# Side-chain changes in an antibody Fv modelled against a RelE/ParE family toxin

The target, a bacterial type II toxin-antitoxin system toxin of the RelE/ParE family: MKVEYHPAVEKELREIIKYYNGCAAGLGSDFLVEFEKQVASIISNPFLWVEIEKGVRRTLLRRFPYVIYFRIVNPGLLRITVVKHQRRHPRFGRR

The starting antibody Fv: VH: QVQLQQSGTELKKPGASVKISCKATGYTDDNYAMEWIKQRPGHGLEWIGEIFQSNGPTNYNENFKGKATFTANTSSNTVYMQLSSLTSEDSAVYYCARFDEEDGSEYWGQGTLVTVSA VL: DIVMTQSQKFMSTSVGDRVSVTCKASQNIDGDLAWYQEKPGQSPKTLIYSAKYRASGVPDRFTGSASGTDFTLTITNVQSEDLAEYFCQQVYDMTATFGGGTKLEIK

A model of the two together, with the target as the first chain:
Amino acid sequence: MKVEYHPAVEKELREIIKYYNGCAAGLGSDFLVEFEKQVASIISNPFLWVEIEKGVRRTLLRRFPYVIYFRIVNPGLLRITVVKHQRRHPRFGRR
Amino acid sequence: QVQLQQSGTELKKPGASVKISCKATGYTDDNYAMEWIKQRPGHGLEWIGEIFQSNGPTNYNENFKGKATFTANTSSNTVYMQLSSLTSEDSAVYYCARFDEEDGSEYWGQGTLVTVSA
Amino acid sequence: DIVMTQSQKFMSTSVGDRVSVTCKASQNIDGDLAWYQEKPGQSPKTLIYSAKYRASGVPDRFTGSASGTDFTLTITNVQSEDLAEYFCQQVYDMTATFGGGTKLEIK
């Protein structure tokens, strides 16, 4: 299973990591570790999470109040489309 | 659905500290943040910060760093906010709240009145 | 910080009227805005999330809309129980800033 990231996700990750590093040294790295761990879980069984909307699935991080949104583009390709705080409603229809 | 029950009214002297609680009951969700909000007459609502689960990160509004400290007890679904070095500016109603992604609602506790007077 | 401005601190209306409460963000917030109602003696209650979606149990006479950084809560067929203060809050970034509030009085 190949993974691609929507360009917006890189910006979202940088902003989140910068924010948490401002809160405490190393906290942004902890966020990135949890994010990568959750992406690995998606790759291992992307169908574990039900669709919330046509083609869109989501998973929660365990240690941070953040959500990863993703699509299974085809049998060999997974796209990470959004990473956002739980209170934000994503606009993922174009992603 | 989820109900948030806060501890009762507190009357304190300047320089003291106070610890107020917020217990979640009813509906159990994984992976949620509990927020704290301050309301003073004439000053509107101020977001104090959030704690994610009992062992997750805390996030404080800059204006409340050093004033507010969040802790939690996982086994009782209870979060706490401690306010230190109380002054009259800390006299307010304090709410806990949490967002429920499924219904789009913010659920608020009943509020805890803290009064600081000499 | 993202500043949320509710320019009208007080508004007065009558039962059956249409009223609009406004809120302006100091920057783009991607529609990450909530509206709350605080009735006298009660805790705040969510009316609208994500700028335009009604929370569970909220009457359809409450609607939210957005144009750029301008957000509007519209109440049609105003009822006497709509006597409240209305707040917006941005949830776009971690500061989660509230607007100053608008008190709605019913004649």
């Amino acid at each position: 299973m190949k993974v691609e990231y929507h360009p917006a996700v890189e910006k979202e990750l940088r902003e989140i990591i910068k924010y948490y590093n401002g809160c405490a040294a190393g906290l942004g790295s902890d966020f990135l570790v949890e994010f990568e761990k959750q992406v690995a879980s998606i790759i291992s069984n992307p169908f574990l999470w039900v669709e919330i909307e046509k083609g869109v699935r989501r998973t929660l991080l365990r240690r941070f109040p953040y959500v990863i949104y993703f699509r299974i583009v085809n049998p060999g390709l997974l796209r990470i489309t959004v990473v956002k705080h739980q209170r934000r409603h994503p606009r993922f229809g174009r992603r | 659905q989820v109900q948030l029950q806060q501890s009762g009214t507190e009357l304190k002297k300047p320089g003291a500290s106070v610890k107020i609680s917020c217990k979640a009951t009813g509906y159990t969700d994984d992976n949620y943040a509990m927020e704290w909000i301050k309301q003073r007459p004439g000053h509107g609502l101020e977001w104090i910060g959030e704690i994610f689960q009992s062992n997750g990160p805390t996030n404080y509004n800059e204006n409340f760093k050093g004033k507010a400290t969040f802790t939690a007890n996982t086994s009782s679904n209870t979060v706490y906010m401690q306010l230190s070095s109380l002054t009259s500016e800390d006299s307010a109603v304090y709410y806990c709240a949490r967002f429920d992604e499924e219904d789009g609602s913010e659920y608020w506790g009943q509020g805890t009145l803290v009064t600081v007077s000499a | 910080d993202i500043v949320m401005t509710q320019s009208q601190k007080f508004m007065s209306t009558s039962v059956g009227d249409r009223v609009s409460v406004t809120c302006k963000a100091s920057q783009n917030i991607d529609g990450d805005l909530a509206w709350y109602q605080e009735k006298p003696g009660q805790s705040p209650k969510t009316l609208i999330y994500s700028a335009k979606y009604r929370a569970s149990g909220v009457p359809d006479r409450f609607t939210g809309s957005a144009s750029g950084t301008d957000f509007t809560l519209t109440i049609t067929n105003v009822q006497s129980e709509d006597l409240a203060e209305y707040f917006c809050q941005q949830v776009y970034d971690m500061t989660a800033t509230f607007g100053g509030g608008t008190k709605l009085e019913i004649k």

The site spans helical residues (E15, I16, Y19, C23), strand residues (R58, L60, Y66, V67, Y69, H85) and arginine-rich loops (L61 to P65, Q86 to H89, and R91). Binder residues carry the prefix VH or VL, and unprefixed residues belong to the target. Numbering is sequential along each chain.

All structures and binding effects are computed, and none is measured. Each variant is compared with the baseline, the best design up to that point. The first baseline is the starting Fv, which has no reliably modelled position on the target.

## 1. VH F99->Y

With VH F99->Y, the binder is predicted to bind about as before. The new CDR-H3 tyrosine lies against Q86 and R87, but there is no dependable earlier pose for comparison. The change is not kept.

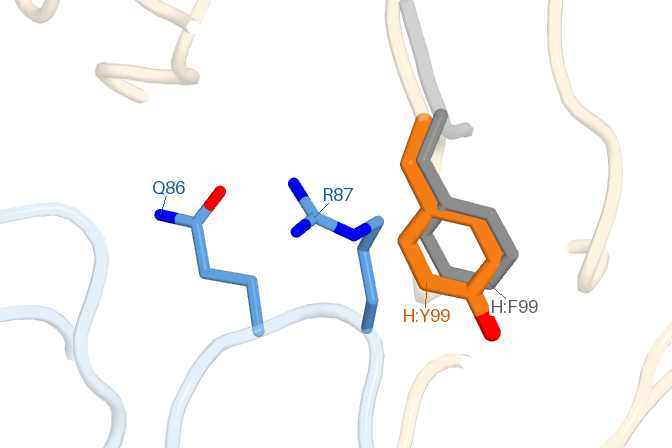
VH F99->Y beside Q86 and R87, with the old side chain gray, the new one orange and target residues blue. Dashes in these pictures mark polar contacts in a single prediction; a bond that most other predictions lack is treated as absent in the text.

## 2. VH Y32->G, VL D32->S and VL Y92->F

The binder receives VH Y32->G, VL D32->S and VL Y92->F, and predicted binding is impaired. These remove a ring from CDR-H1, a charge from CDR-L1 and a hydroxyl from CDR-L3. Neither design settles into a pose, so contacts cannot explain the loss. All three are dropped.

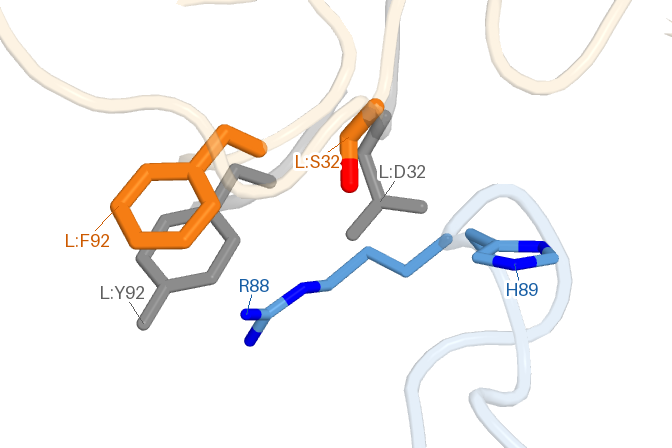
VL D32->S and VL Y92->F with R88 and H89.

## 3. VH P57->Y

The VH P57->Y variant is likely a looser binder than the baseline. A large aromatic replaces a compact, rigid CDR-H2 residue, but the placement remains too uncertain to show why this costs. Proline stays.

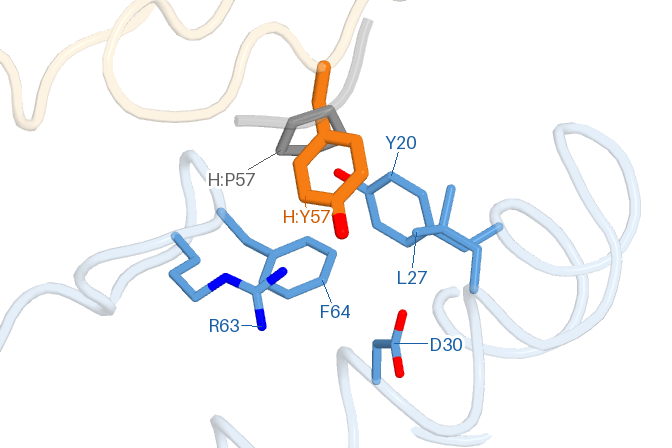
VH P57->Y with Y20, L27, D30, R63 and F64.

## 4. VH E50->H

VH E50->H makes the binder stick less tightly in the model. Removing a CDR-H2 acid could be unhelpful against so basic a site, although no trustworthy pose supports that inference. Glutamate is retained.

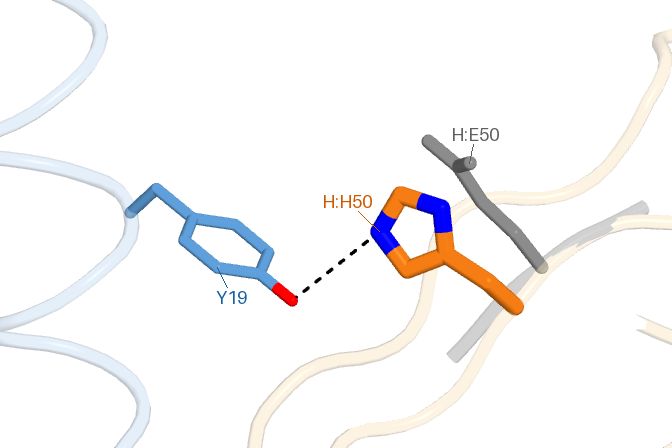
VH E50->H near Y19, with the old binder overlaid on the new pose.

## 5. VH F52->V

Introduced into the baseline, VH F52->V produces a predicted gain in binding. The Fv now adopts a defined pose, with this CDR-H2 valine resting against R63, F64 and P65. An aliphatic side chain may fit this loop more easily than a broad, rigid ring. The variant becomes the baseline.

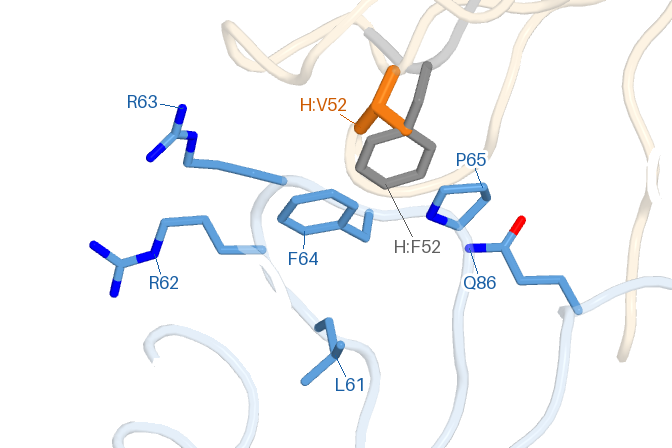
VH F52->V with L61 to P65 and Q86.

## 6. VH V52->M and VL D32->E

As a result of VH V52->M and VL D32->E, computed affinity increases. VH M52 covers the same R63, F64 and P65 surface as valine, while VH P57 loses contact with R63. VL E32 preserves the packing and salt bridge with R88 and adds a hydrogen bond to the H89 backbone, plausibly through its longer reach. Their separate contributions are unknown, and both are carried forward.

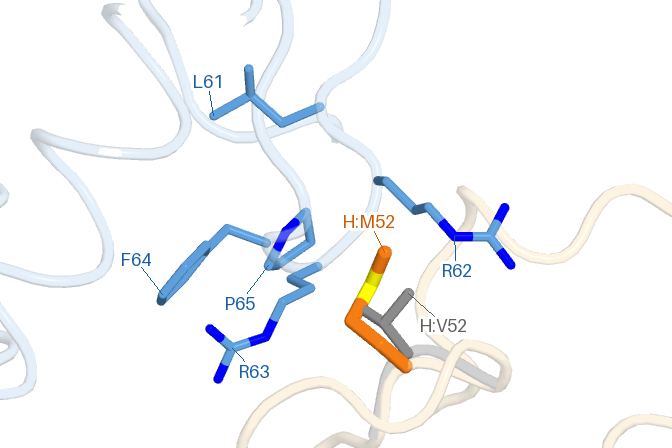
VH V52->M with L61 to P65.

## 7. VH S54->A, VH F99->Y and VL M94->F

With VH S54->A, VH F99->Y and VL M94->F, the binder is expected to bind far more avidly. VH A54 still touches R62 but gives up serine's hydrogen bond to its backbone. VH Y99 keeps Q86 and R87 and extends to H89, making a hydrogen bond that phenylalanine cannot. In CDR-L3, VL M94 meets Y19 and H85, whereas VL F94 lies along the helix at E15, I16 and Y19.

VL Y92 also gains contact with R88, while VH E35 loses its packing with R87 and VH E102 its salt bridge with R58. Aromatic coverage of the helix is an attractive explanation, but no change is isolated here, and VH F99->Y alone made little difference to the starting Fv. All three enter the baseline.

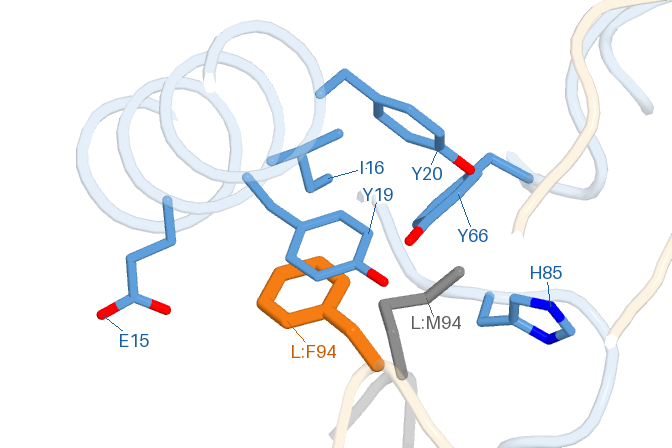
VL M94->F with E15, I16, Y19, Y20, Y66 and H85.

## 8. VH Y32->S and VH N59->I

The binder is changed by VH Y32->S and VH N59->I, and a large predicted impairment follows. VH Y32 lies against L60 and Q86, whereas serine only grazes Q86. In CDR-H2, VH I59 spreads over Y19, Y20 and C23 but cannot make asparagine's hydrogen bond to Y19.

Elsewhere, new polar contacts form with R63, K84 and R88, but VL E32 loses the H89 backbone, VL Y92 its packing with R88, and VL F94 its contact with I16. Either change could drive this rearrangement. Neither is kept.

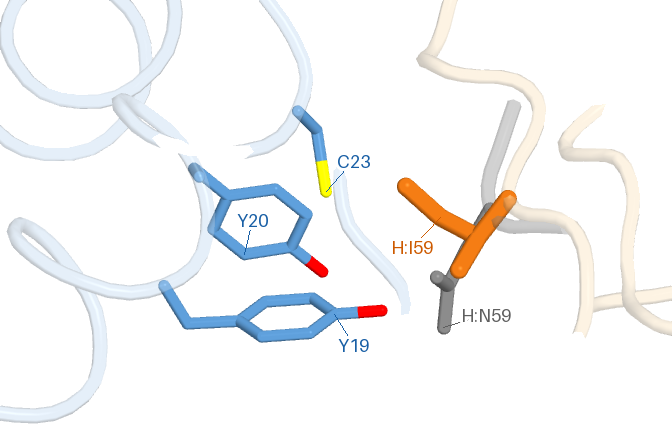
VH N59->I with Y19, Y20 and C23.

## 9. VH P57->G

The VH P57->G variant is likely a much looser binder than the baseline. Proline here touches L27, R63 and F64, while glycine makes no lasting contact, and a new salt bridge from VL E32 to K84 does not compensate. Glycine may also leave CDR-H2 too flexible. Since tyrosine also fared worse, bulk alone does not seem to be what this position needs. The baseline stands.

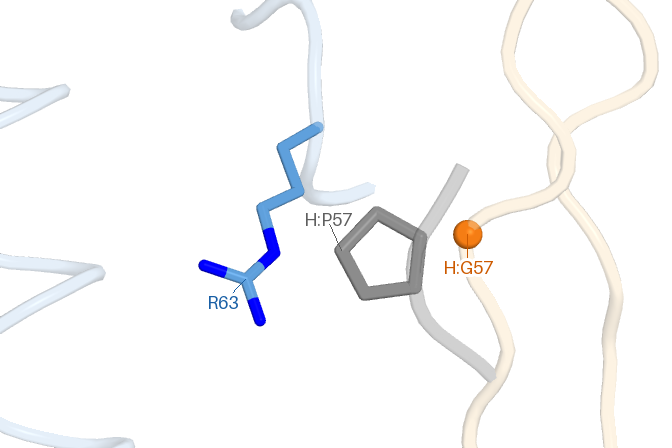
VH P57->G near R63, with the old binder overlaid on the new pose.

## 10. VL V91->E, VL T95->R and VL A96->Q

Together, VL V91->E, VL T95->R and VL A96->Q make the binder stick less tightly in the model. VL E91 trades valine's packing against R87 for glancing contact with R87 and R88, without a salt bridge. VL R95, like threonine, only brushes Y19, while VL Q96 meets R87 more fully than alanine.

VH E102 regains R58 and VL F94 reaches H85, but packing is lost between VH A33 and P65, VL Y92 and R88, and VL F94 and I16. An acid near arginines apparently needs suitable geometry to pair with them. The set is discarded.

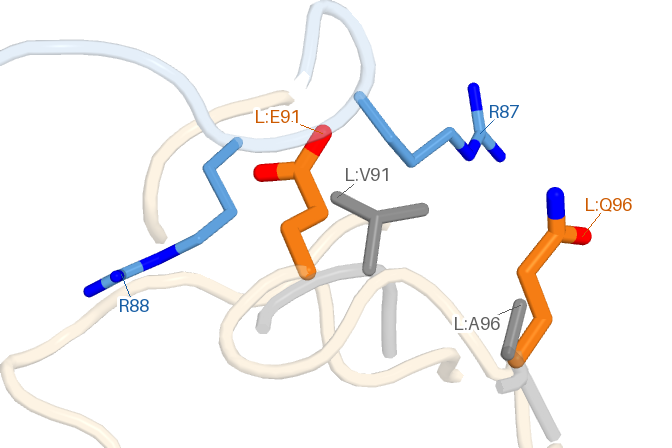
VL V91->E and VL A96->Q with R87 and R88.

## 11. VH E101->L, VL Y92->D and VL A96->P

Introduced into the baseline, VH E101->L, VL Y92->D and VL A96->P produce a predicted gain in binding. VH L101 gives up a salt bridge with R58 but lies against both R58 and Q86, and neighbouring VH E102 takes over the charge pairing. VL D92 replaces tyrosine's packing and backbone hydrogen bond at R88 with a salt bridge. VL P96 nestles against R87, which alanine only skims.

The combination may suit arginine's two parts, a hydrocarbon stem and a charged tip, though credit cannot be divided among the changes. All three are carried forward.

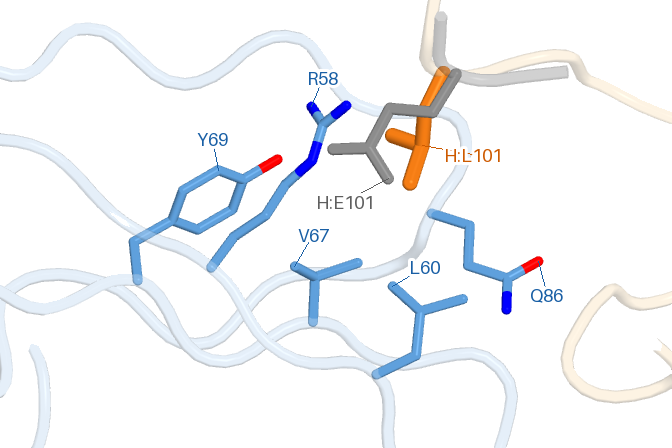
VH E101->L with R58, L60, V67, Y69 and Q86.

## 12. VH Y32->H

After VH Y32->H, computed affinity roughly holds. Tyrosine rests against L60, whereas histidine makes only light contact with L60 and Q86. Close packing here therefore seems dispensable, at least when a ring remains. Tyrosine is retained.

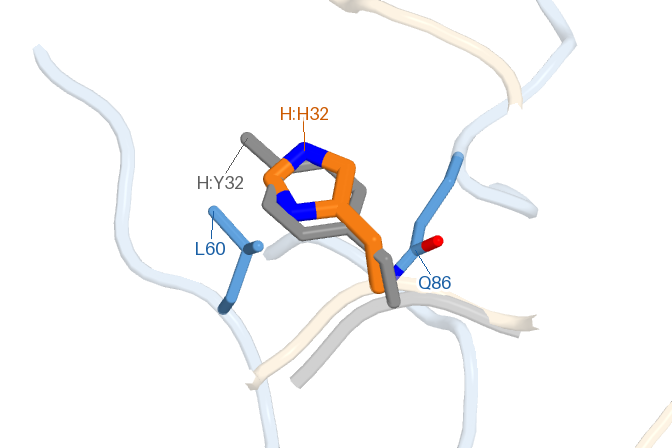
VH Y32->H with L60 and Q86.

## 13. VH Y99->E

With VH Y99->E, the binder may well bind much as before, according to the model. In this baseline, tyrosine contacts Q86 and R87 without its earlier bond to H89. Glutamate keeps R87, loses Q86 and hydrogen-bonds to H89, while packing disappears between VH E50 and H85 and between VL S50 and H89. The gains and losses may cancel, and the change is not adopted.

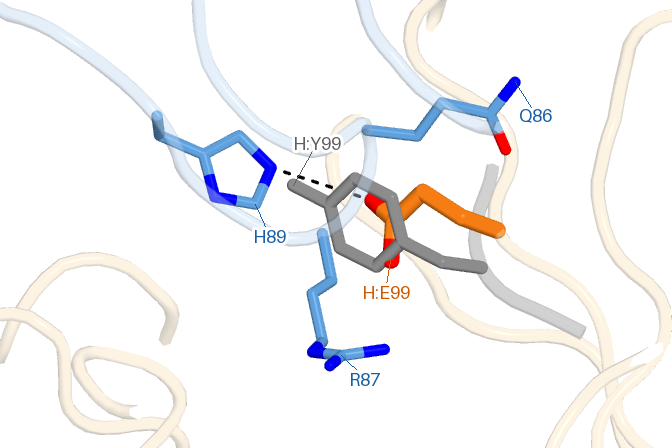
VH Y99->E with Q86, R87 and H89.

## 14. VH P57->T and VL V91->L

The binder receives VH P57->T and VL V91->L, with essentially no net effect on predicted binding. Proline now only grazes R63, while threonine hydrogen-bonds to its backbone. VL L91 meets R87 as valine does, and VH E50 loses packing with H85. Compact, branched threonine may preserve the CDR-H2 shape better than glycine or tyrosine, although it is not tested alone. The baseline is unchanged.

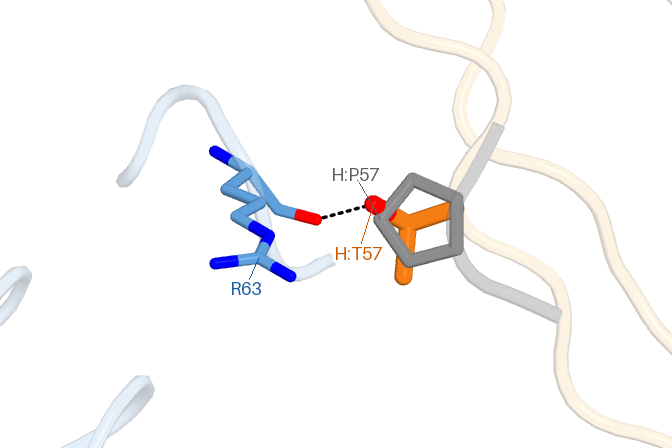
VH P57->T with R63.

## 15. VH A33->E, VH Y99->I and VL S50->N

The variant carrying VH A33->E, VH Y99->I and VL S50->N is likely a far looser binder than the baseline. In CDR-H1, VH E33 keeps P65 and gains a salt bridge with R87, but loses alanine's backbone hydrogen bond to Q86. VH I99 has only slight contact with Q86 and R87. In CDR-L2, VL N50 stays against H89 and exchanges a hydrogen bond to R91 for bonds to the H89 side chain and backbone.

VH N31 and VH Y32 both leave L60, and VH N31 also loses its backbone bond to Q86. New contacts with R62, R58 and Y69 do not make up the difference. The larger side chain at VH 33 may displace CDR-H1, but the other changes could contribute. None is kept.

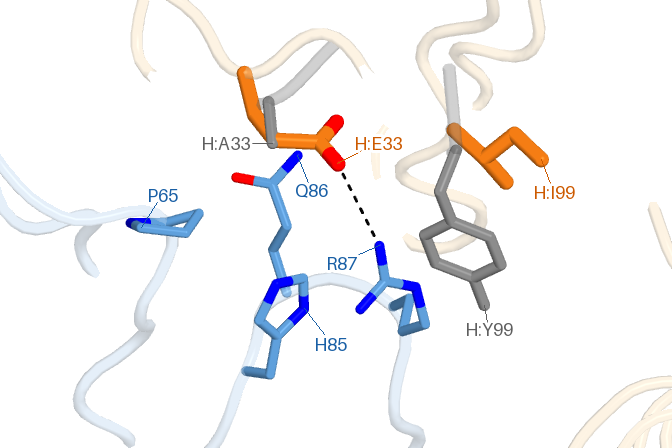
VH A33->E and VH Y99->I with P65, H85, Q86 and R87.

## The resulting design and what the site favors

The best design overall is variant 11: VH: QVQLQQSGTELKKPGASVKISCKATGYTDDNYAMEWIKQRPGHGLEWIGEIMQANGPTNYNENFKGKATFTANTSSNTVYMQLSSLTSEDSAVYYCARYDLEDGSEYWGQGTLVTVSA VL: DIVMTQSQKFMSTSVGDRVSVTCKASQNIDGELAWYQEKPGQSPKTLIYSAKYRASGVPDRFTGSASGTDFTLTITNVQSEDLAEYFCQQVDDFTPTFGGGTKLEIK

It differs from the start by VH F52->M, VH S54->A, VH F99->Y, VH E101->L, VL D32->E, VL Y92->D, VL M94->F and VL A96->P. Its interface is confidently modelled, and its predicted binding is far better than that of the starting Fv.

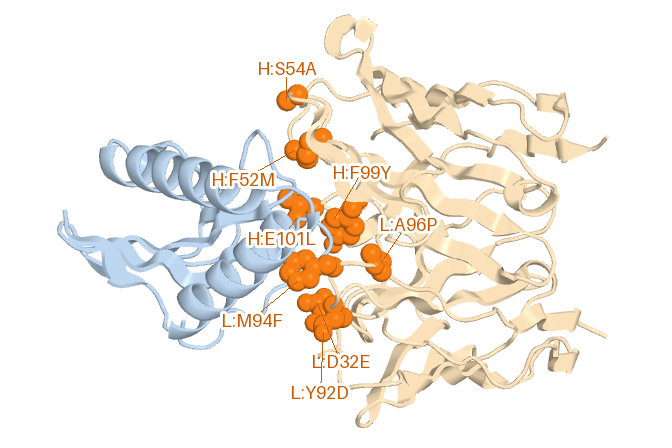
The whole final complex, with the target pale blue, the binder pale orange and side chains that differ from the start as orange spheres.

The predictions favor meeting the target's arginines with both well-placed acids and packing side chains. R87 pairs with VH E35 and VH E50, the latter also bonding to H85, and is flanked by VH Y99, VL V91 and VL P96. R88 pairs with VL E32 and VL D92. R58 pairs with VH E102 and lies against VH L101.

Around this core, the models favor an aliphatic residue at VH 52 for R63 to P65, and the best design places aromatic VL F94 against I16 and Y19. Short polar side chains supply hydrogen bonds, from VH N59 to Y19 and from VL S50 to R91, while VL E32 and VL Y49 hold H89. The backbones of VH N31 and VH A33 bond to Q86, an arrangement that may depend on VH 33 staying small. Histidine at VH 32, glutamate at VH 99, and threonine at VH 57 together with leucine at VL 91 appear tolerated.

The predictions argue against phenylalanine at VH 52, glycine or tyrosine at VH 57, and histidine at VH 50. Less certainly, because these were tried only in combinations, they disfavor very small residues at VH 32, isoleucine at VH 59 or VH 99, and glutamate at VH 33 or VL 91. A new salt bridge offers no assurance of better predicted binding when existing packing and backbone hydrogen bonds are lost with it.